# Minibinder design against BetI

The starting design is a 64-residue helical minibinder that lays helices 1 and 3 against a mostly helical surface of its target, the Bacillus HTH-type transcriptional regulator BetI. Every structure and outcome described here is computed, not measured.

Target sequence: MQETNERIISAALDLMQKYGFKSVTIKDIALHSGVSEMTVYRHFKTKLGLLEAAVQQFSYIPAFQRVFENDITWNLEKDLTLIAESYLLHMEKNKPLYLIAVQDGGRMTDLFGSLLKHMEELLCYLTDYFRTMQDKNLMKKGDADSQAFAFLSSLYGYFSSGALAGGRFQKVAKDTYIKQITAAFCGGLHV

Starting design: SSMFDDFFAAGHALYKAVQIYIGSDLDEAEKFLDDLLKDNPDASDSFKKAINFAKDLVKGKKKQ

Here is the predicted structure of the unmutated complex.
Amino acid sequence: MQETNERIISAALDLMQKYGFKSVTIKDIALHSGVSEMTVYRHFKTKLGLLEAAVQQFSYIPAFQRVFENDITWNLEKDLTLIAESYLLHMEKNKPLYLIAVQDGGRMTDLFGSLLKHMEELLCYLTDYFRTMQDKNLMKKGDADSQAFAFLSSLYGYFSSGALAGGRFQKVAKDTYIKQITAAFCGGLHV
Amino acid sequence: SSMFDDFFAAGHALYKAVQIYIGSDLDEAEKFLDDLLKDNPDASDSFKKAINFAKDLVKGKKKQ
């Protein structure tokens, strides 16, 4: 049952990122995954329901919850490095969903709503981290919401430079980018 | 017009700013961020705050 769900989701993502959401039928997905159309309908009902299930399966929120609960050292440079590494790792795993969403230009408002909710949850975790660092006097006082937004969006910018246009715009290695953005934030925010 | 759009726009802009920052041309990075604010007067509060924060980081680095 769960293996079947994973096969169907994988097939759908493969087809949709190649041909677009609109062009791919349940029949195409069934053929590609090696199941009947009835099996796909039984598990997901609709193509959009299938994508919603994919969003939940590839959610990076549980992984980030574990990072913030178990791996934070209260050293700004080490923590931001770990957070950046975890974010970019999980965005790469989510790349097919990201590409499907951008191809459709936002027409799938429920899909975008789900992706937006996950981004907002991650921003909340990061904002709370910055607030806690400020409360501990390990970081300059400031607007934690803006700090979190800037840090996370800069990492998204790196991911998108590699994901779009065949990676043509990505001119920097991942580890170099992480080191530089973390150093910039630490230089501006340390006490 | 959504927070999603703001996040994507800020990400693209900040990626470019970091490329200039990696090149150690802090005056160029500051100018890029200044021009970005000037060219987008109707941008959201979140976008403007993020760009201004990045500008403050560049300014702080120049003083070191």

On binder helix 1, M3, F4, F7 and F8 cover a hydrophobic patch that includes target M119, F149 and Y156. Further along, binder Y15 hydrogen bonds to the backbone of a target loop at F169 and K171. Helix 3 sets A50 against target F149 and A150, and F53 and L57 against target F185, while binder K49 forms a salt bridge with target D143.

Each variant is made from the best design so far and compared with it. All edits are in the binder.

## Variants

1. Q64F is expected to weaken the complex with the target. Neither glutamine nor phenylalanine makes a lasting target contact from this position at the binder's C-terminus, so the contacts do not explain the loss. Q64 stays.

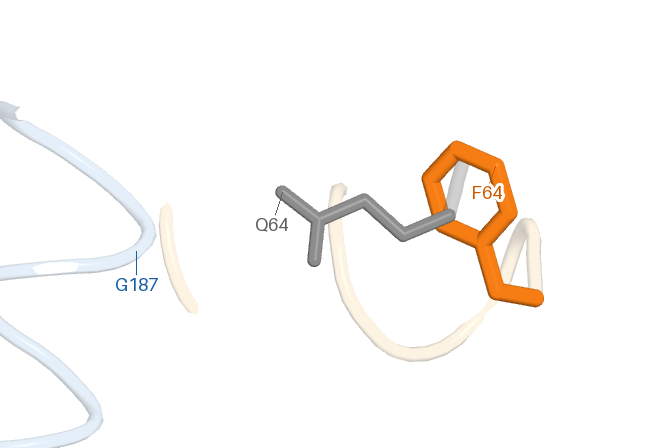
Q64F with target G187, showing the old side chain in gray, the new one in orange and the target residue in blue. Throughout, dashed lines are the polar contacts of just the one model drawn; some don't hold up in repeat predictions, and the text doesn't count them.

2. The predicted effect of V18Q on affinity is detrimental. Both side chains rest on target Y177 from helix 1, but nearby binder I22 loses contact with target V172. A polar amide probably suits this aromatic neighbor less well than a compact hydrophobic group does. V18 stays.

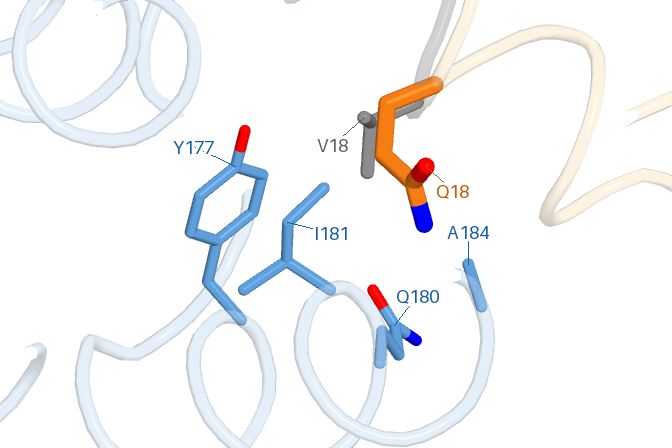
V18Q with target Y177, Q180, I181 and A184.

3. With F7V, modelled binding worsens. Binder F7 reaches from helix 1 to target M119, F149, L152, S153 and Y156, whereas valine falls short of L152 and S153. Binder M3, D6 and L14 pick up contacts, but these apparently cannot make up for the missing ring. The edit is dropped.

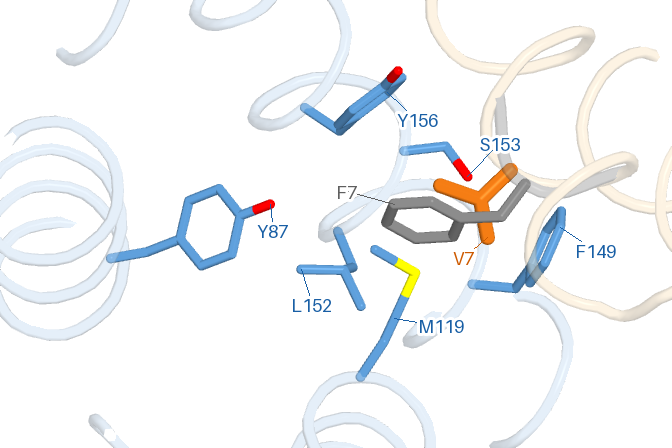
F7V with target M119, F149, L152, S153 and Y156.

4. H12K and L14Y are tried together, and binding drops, per the model. Binder position 12 only grazes target G157 in either form. Also on helix 1, Y14 keeps leucine's contacts with target A150 and S154 and adds I181 and F185, but binder Y21, F53 and L57 each lose a contact. The larger ring may displace its neighbors, although neither edit is tested alone. Both are dropped.

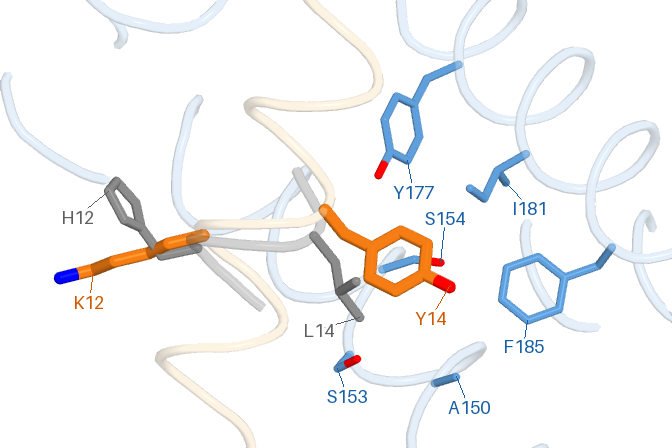
L14Y and H12K with target A150, S154, I181 and F185.

5. A50I is expected to weaken the complex greatly. Binder A50 fits its methyl group between helix 3 and target F149 and A150. The variant cannot be placed reliably on the target, so its contacts are unknown, but a branched side chain plausibly has too little room here. A50 stays.

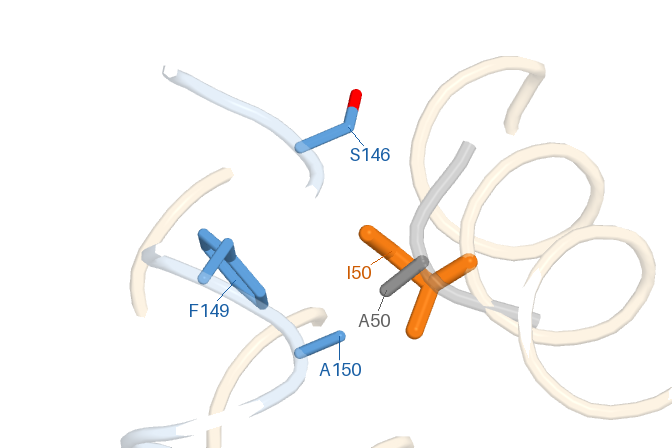
A50I with target S146, F149 and A150.

6. The computed effect of F7A on affinity is detrimental. Alanine still touches target M119 and F149 but gives up L152, S153 and Y156. Taken with F7V, this suggests that the pocket needs a large side chain to fill it. F7 stays.

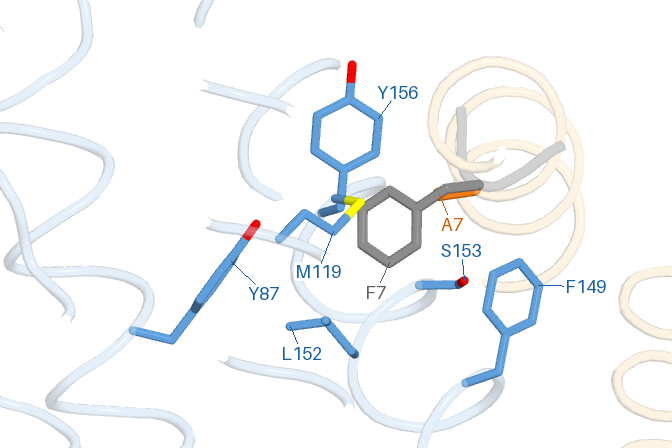
F7A with target M119, F149, L152, S153 and Y156.

7. With M3F and I22P, predicted binding is much worse. Binder F3 keeps target F149 and trades E120 for L123. Binder I22 lies against target V172 and Q180, whereas proline only brushes Q180, and binder Y15 loses its hydrogen bond to target K171. Proline may distort this end of helix 1, but the variant does not separate the two edits. Neither is kept.

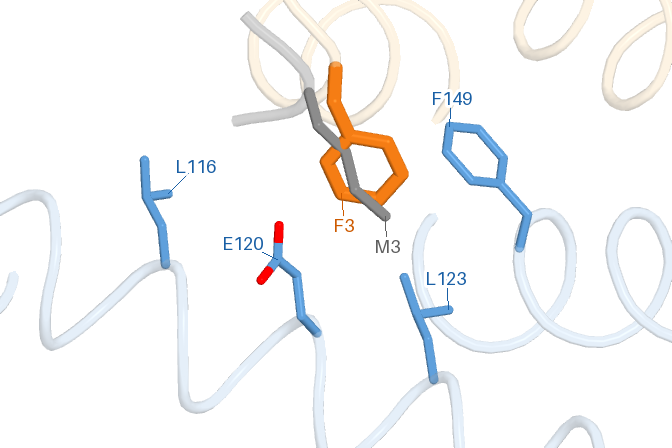
M3F with target L116, E120, L123 and F149.

8. F7H and Y15W are tried together, and modelled binding drops. Binder H7 hydrogen bonds to target S153 but no longer reaches Y156. Binder W15 occupies much the same site as tyrosine, without its hydrogen bonds to the backbone of target F169 and K171. Either the more polar ring in the pocket or the lost bonds could be responsible. Both edits are dropped.

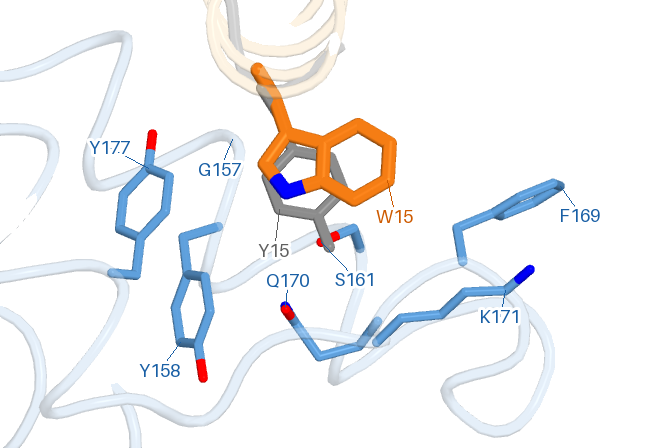
Y15W with target Y158, S161, F169, Q170, K171 and Y177.

9. F7N with Y15F is expected to weaken the complex severely. No dependable bound structure emerges, so any explanation rests on the old contacts. Asparagine puts a small polar group in the hydrophobic pocket, and phenylalanine lacks the hydroxyl that bonds to the target loop. The share of each edit is unknown, and neither is kept.

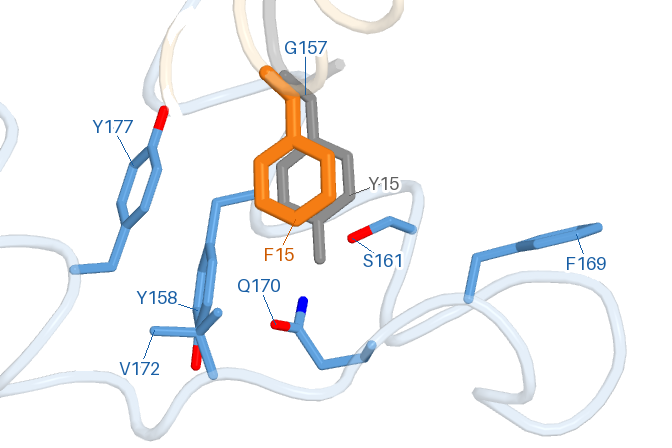
Y15F with target Y158, S161, F169, Q170 and Y177.

10. The predicted effect of M3F with G60Y on affinity is strongly beneficial. Binder F3 again trades target E120 for L123 while keeping F149, and binder F7 now reaches L123 too. On helix 3, where G60 has no stable contact, tyrosine lies against target G187 and G188 and hydrogen bonds to the G187 backbone. Glycines leave the backbone exposed, which probably suits a flat ring with a hydroxyl. Neither edit can be credited alone, and both are carried forward.

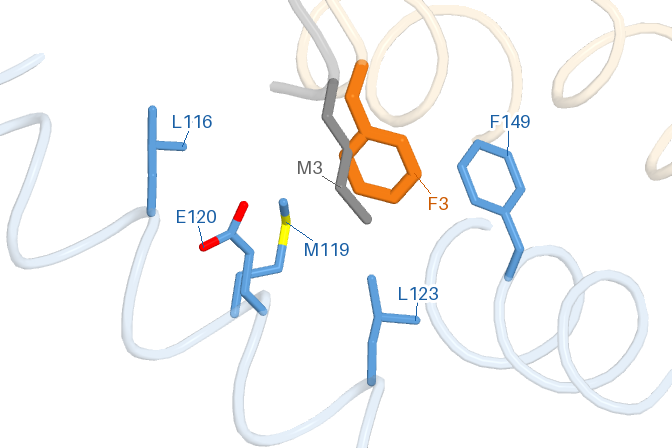
M3F with target L116, M119, E120, L123 and F149.

11. With F4M and F8Y, computed binding worsens sharply. In the best design so far, binder F4 covers target L116, M119 and E120, of which methionine keeps only M119. One helical turn along, Y8 keeps target Y156 but trades F112 and L116 for L164. Binder F7 also loses target L123, while binder Y60 gains a hydrogen bond to target H190. Uncovering the hydrophobic patch is a likely cost of the pair, which is dropped.

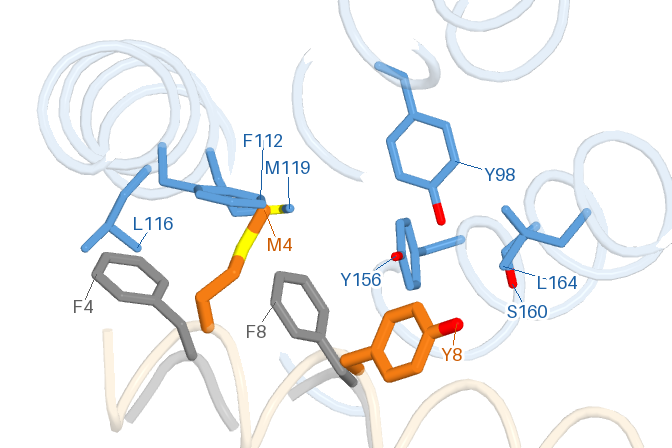
F8Y and F4M with target F112, L116, M119, Y156 and L164.

12. G11M is tried, and binding drops steeply, per the model. Binder G11 makes only glancing contact with target S153, S154 and G157, and the variant has no trustworthy placement. Glycine may be what lets helix 1 sit so close to the target, leaving no space for methionine. G11 stays.

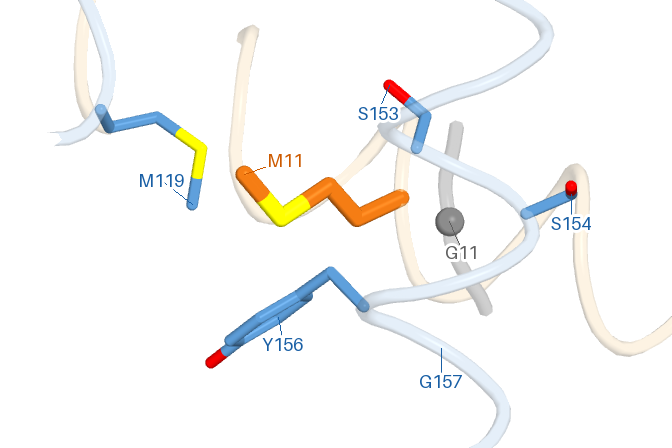
G11M with target M119, S153, S154, Y156 and G157.

13. Q19L is expected to strengthen the complex. From helix 1, glutamine only skims the target loop at F169, K171 and V172, whereas leucine settles against K171 and V172. It probably offers a better nonpolar match for the valine and for the hydrocarbon part of the lysine. Q19L joins M3F and G60Y in the best design so far.

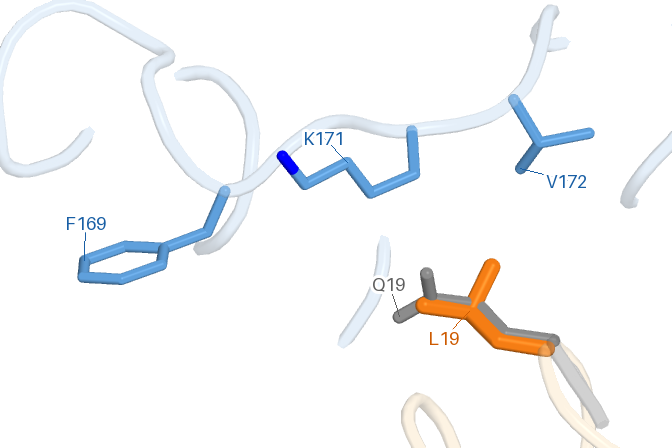
Q19L with target F169, K171 and V172.

14. The modelled effect of A50S on affinity is strongly detrimental. Serine touches target F149 and A150 just as alanine does, so the contacts alone do not explain the result. One possibility is the cost of burying a hydroxyl without a hydrogen-bond partner. With A50I, this points to a site that needs both small size and nonpolar character. A50 stays.

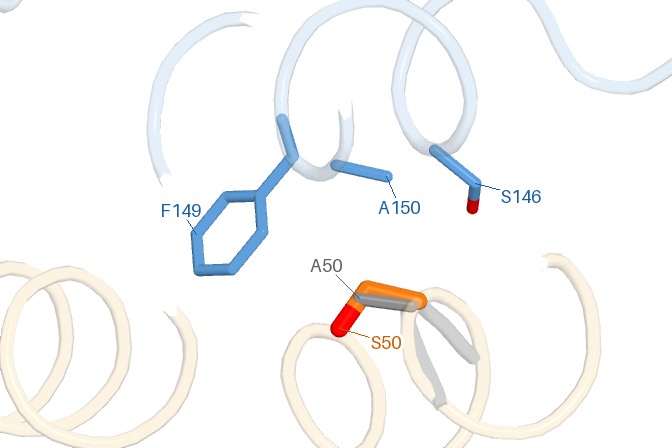
A50S with target S146, F149 and A150.

15. With G11M and A50S together, predicted binding is much worse. The variant has no reliable bound arrangement from which to read contacts. Each edit is already very unfavorable alone, and nothing suggests that one offsets the other. Both are dropped.

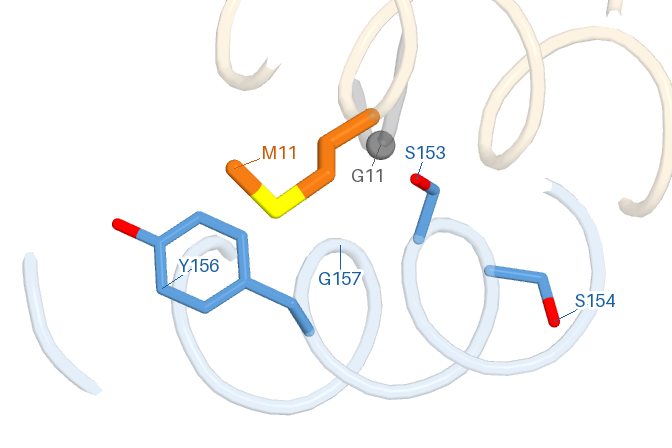
G11M with target S153, S154, Y156 and G157.

16. I22M and E28K are tried together, and binding holds about steady, per the model. In the best design so far, binder I22 touches target Q180. Methionine keeps that contact and adds target V172, while binder L57 loses target A184. Binder position 28, on helix 2, has no persistent target contact with either charge. The edits could be neutral or could cancel, and neither is kept.

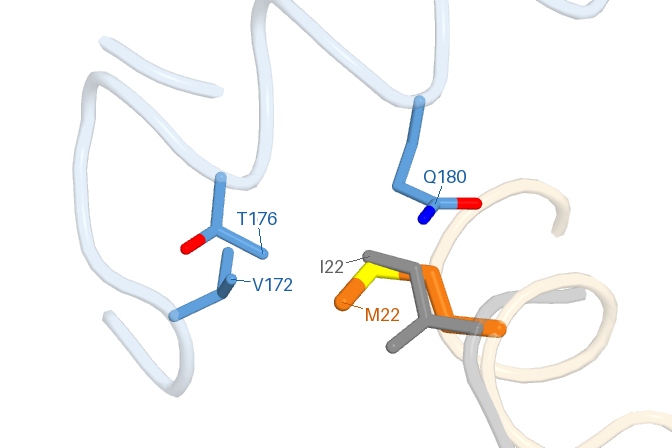
I22M with target V172, T176 and Q180.

17. I22M alone is expected to leave the complex essentially unchanged. Methionine again adds target V172 to Q180 with no evident benefit, which suggests that either hydrophobic side chain serves here and that E28K matters little in the previous variant. I22 stays.

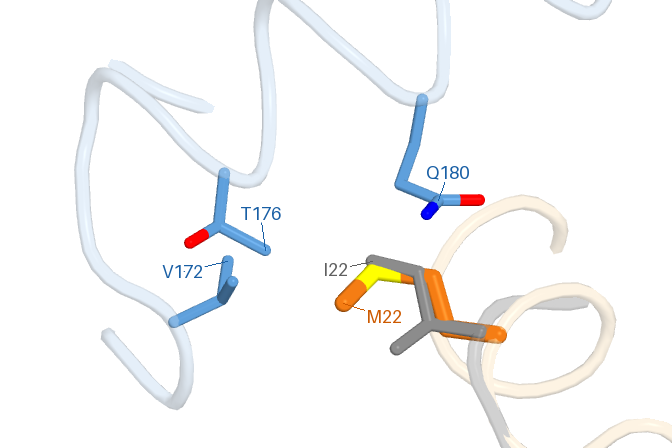
I22M with target V172, T176 and Q180.

## Best design

The best design overall is variant 13, which carries M3F, Q19L and G60Y. It is predicted to bind far better than the starting design, and its interface is modelled with confidence.

Final sequence: SSFFDDFFAAGHALYKAVLIYIGSDLDEAEKFLDDLLKDNPDASDSFKKAINFAKDLVKYKKKQ

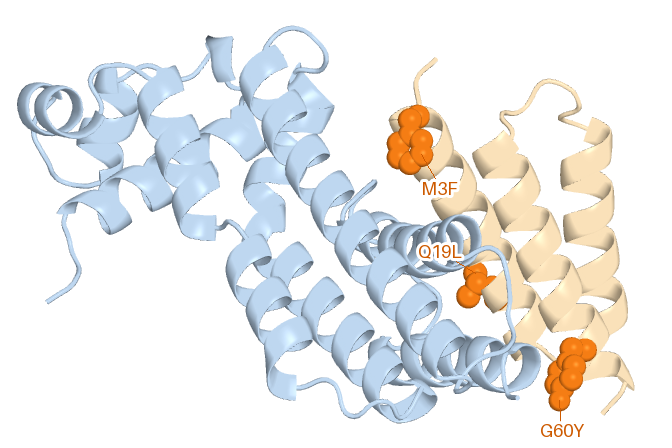
The whole final complex, with the target in pale blue, the binder in pale orange and the side chains changed by M3F, Q19L and G60Y as orange spheres.

## What BetI wants from a binder

The predictions favor large hydrophobic rings early in helix 1, with phenylalanines at binder positions 3, 4, 7 and 8 covering the patch around target L116, M119, L123, F149 and Y156. The evidence is clearest for binder F7, since the other three are only edited in pairs.

Near the target loop, they favor binder Y15 with its backbone hydrogen bonds, supported by nonpolar side chains: valine at 18, leucine at 19, and isoleucine or methionine at 22. On helix 3, binder F53 and L57, which are never varied, cover target F185. Binder Y60 extends that surface to target G187 and G188 and is favored in combination with M3F.

Where the helices come closest to the target, the predictions favor keeping binder G11 and A50. They argue against bulk at either position, a polar side chain at 18 or 50, and a small one at 7. Paired edits also cast doubt on tyrosine at binder position 14 and proline at 22. An added contact does not by itself improve predicted binding, particularly when others are lost in exchange.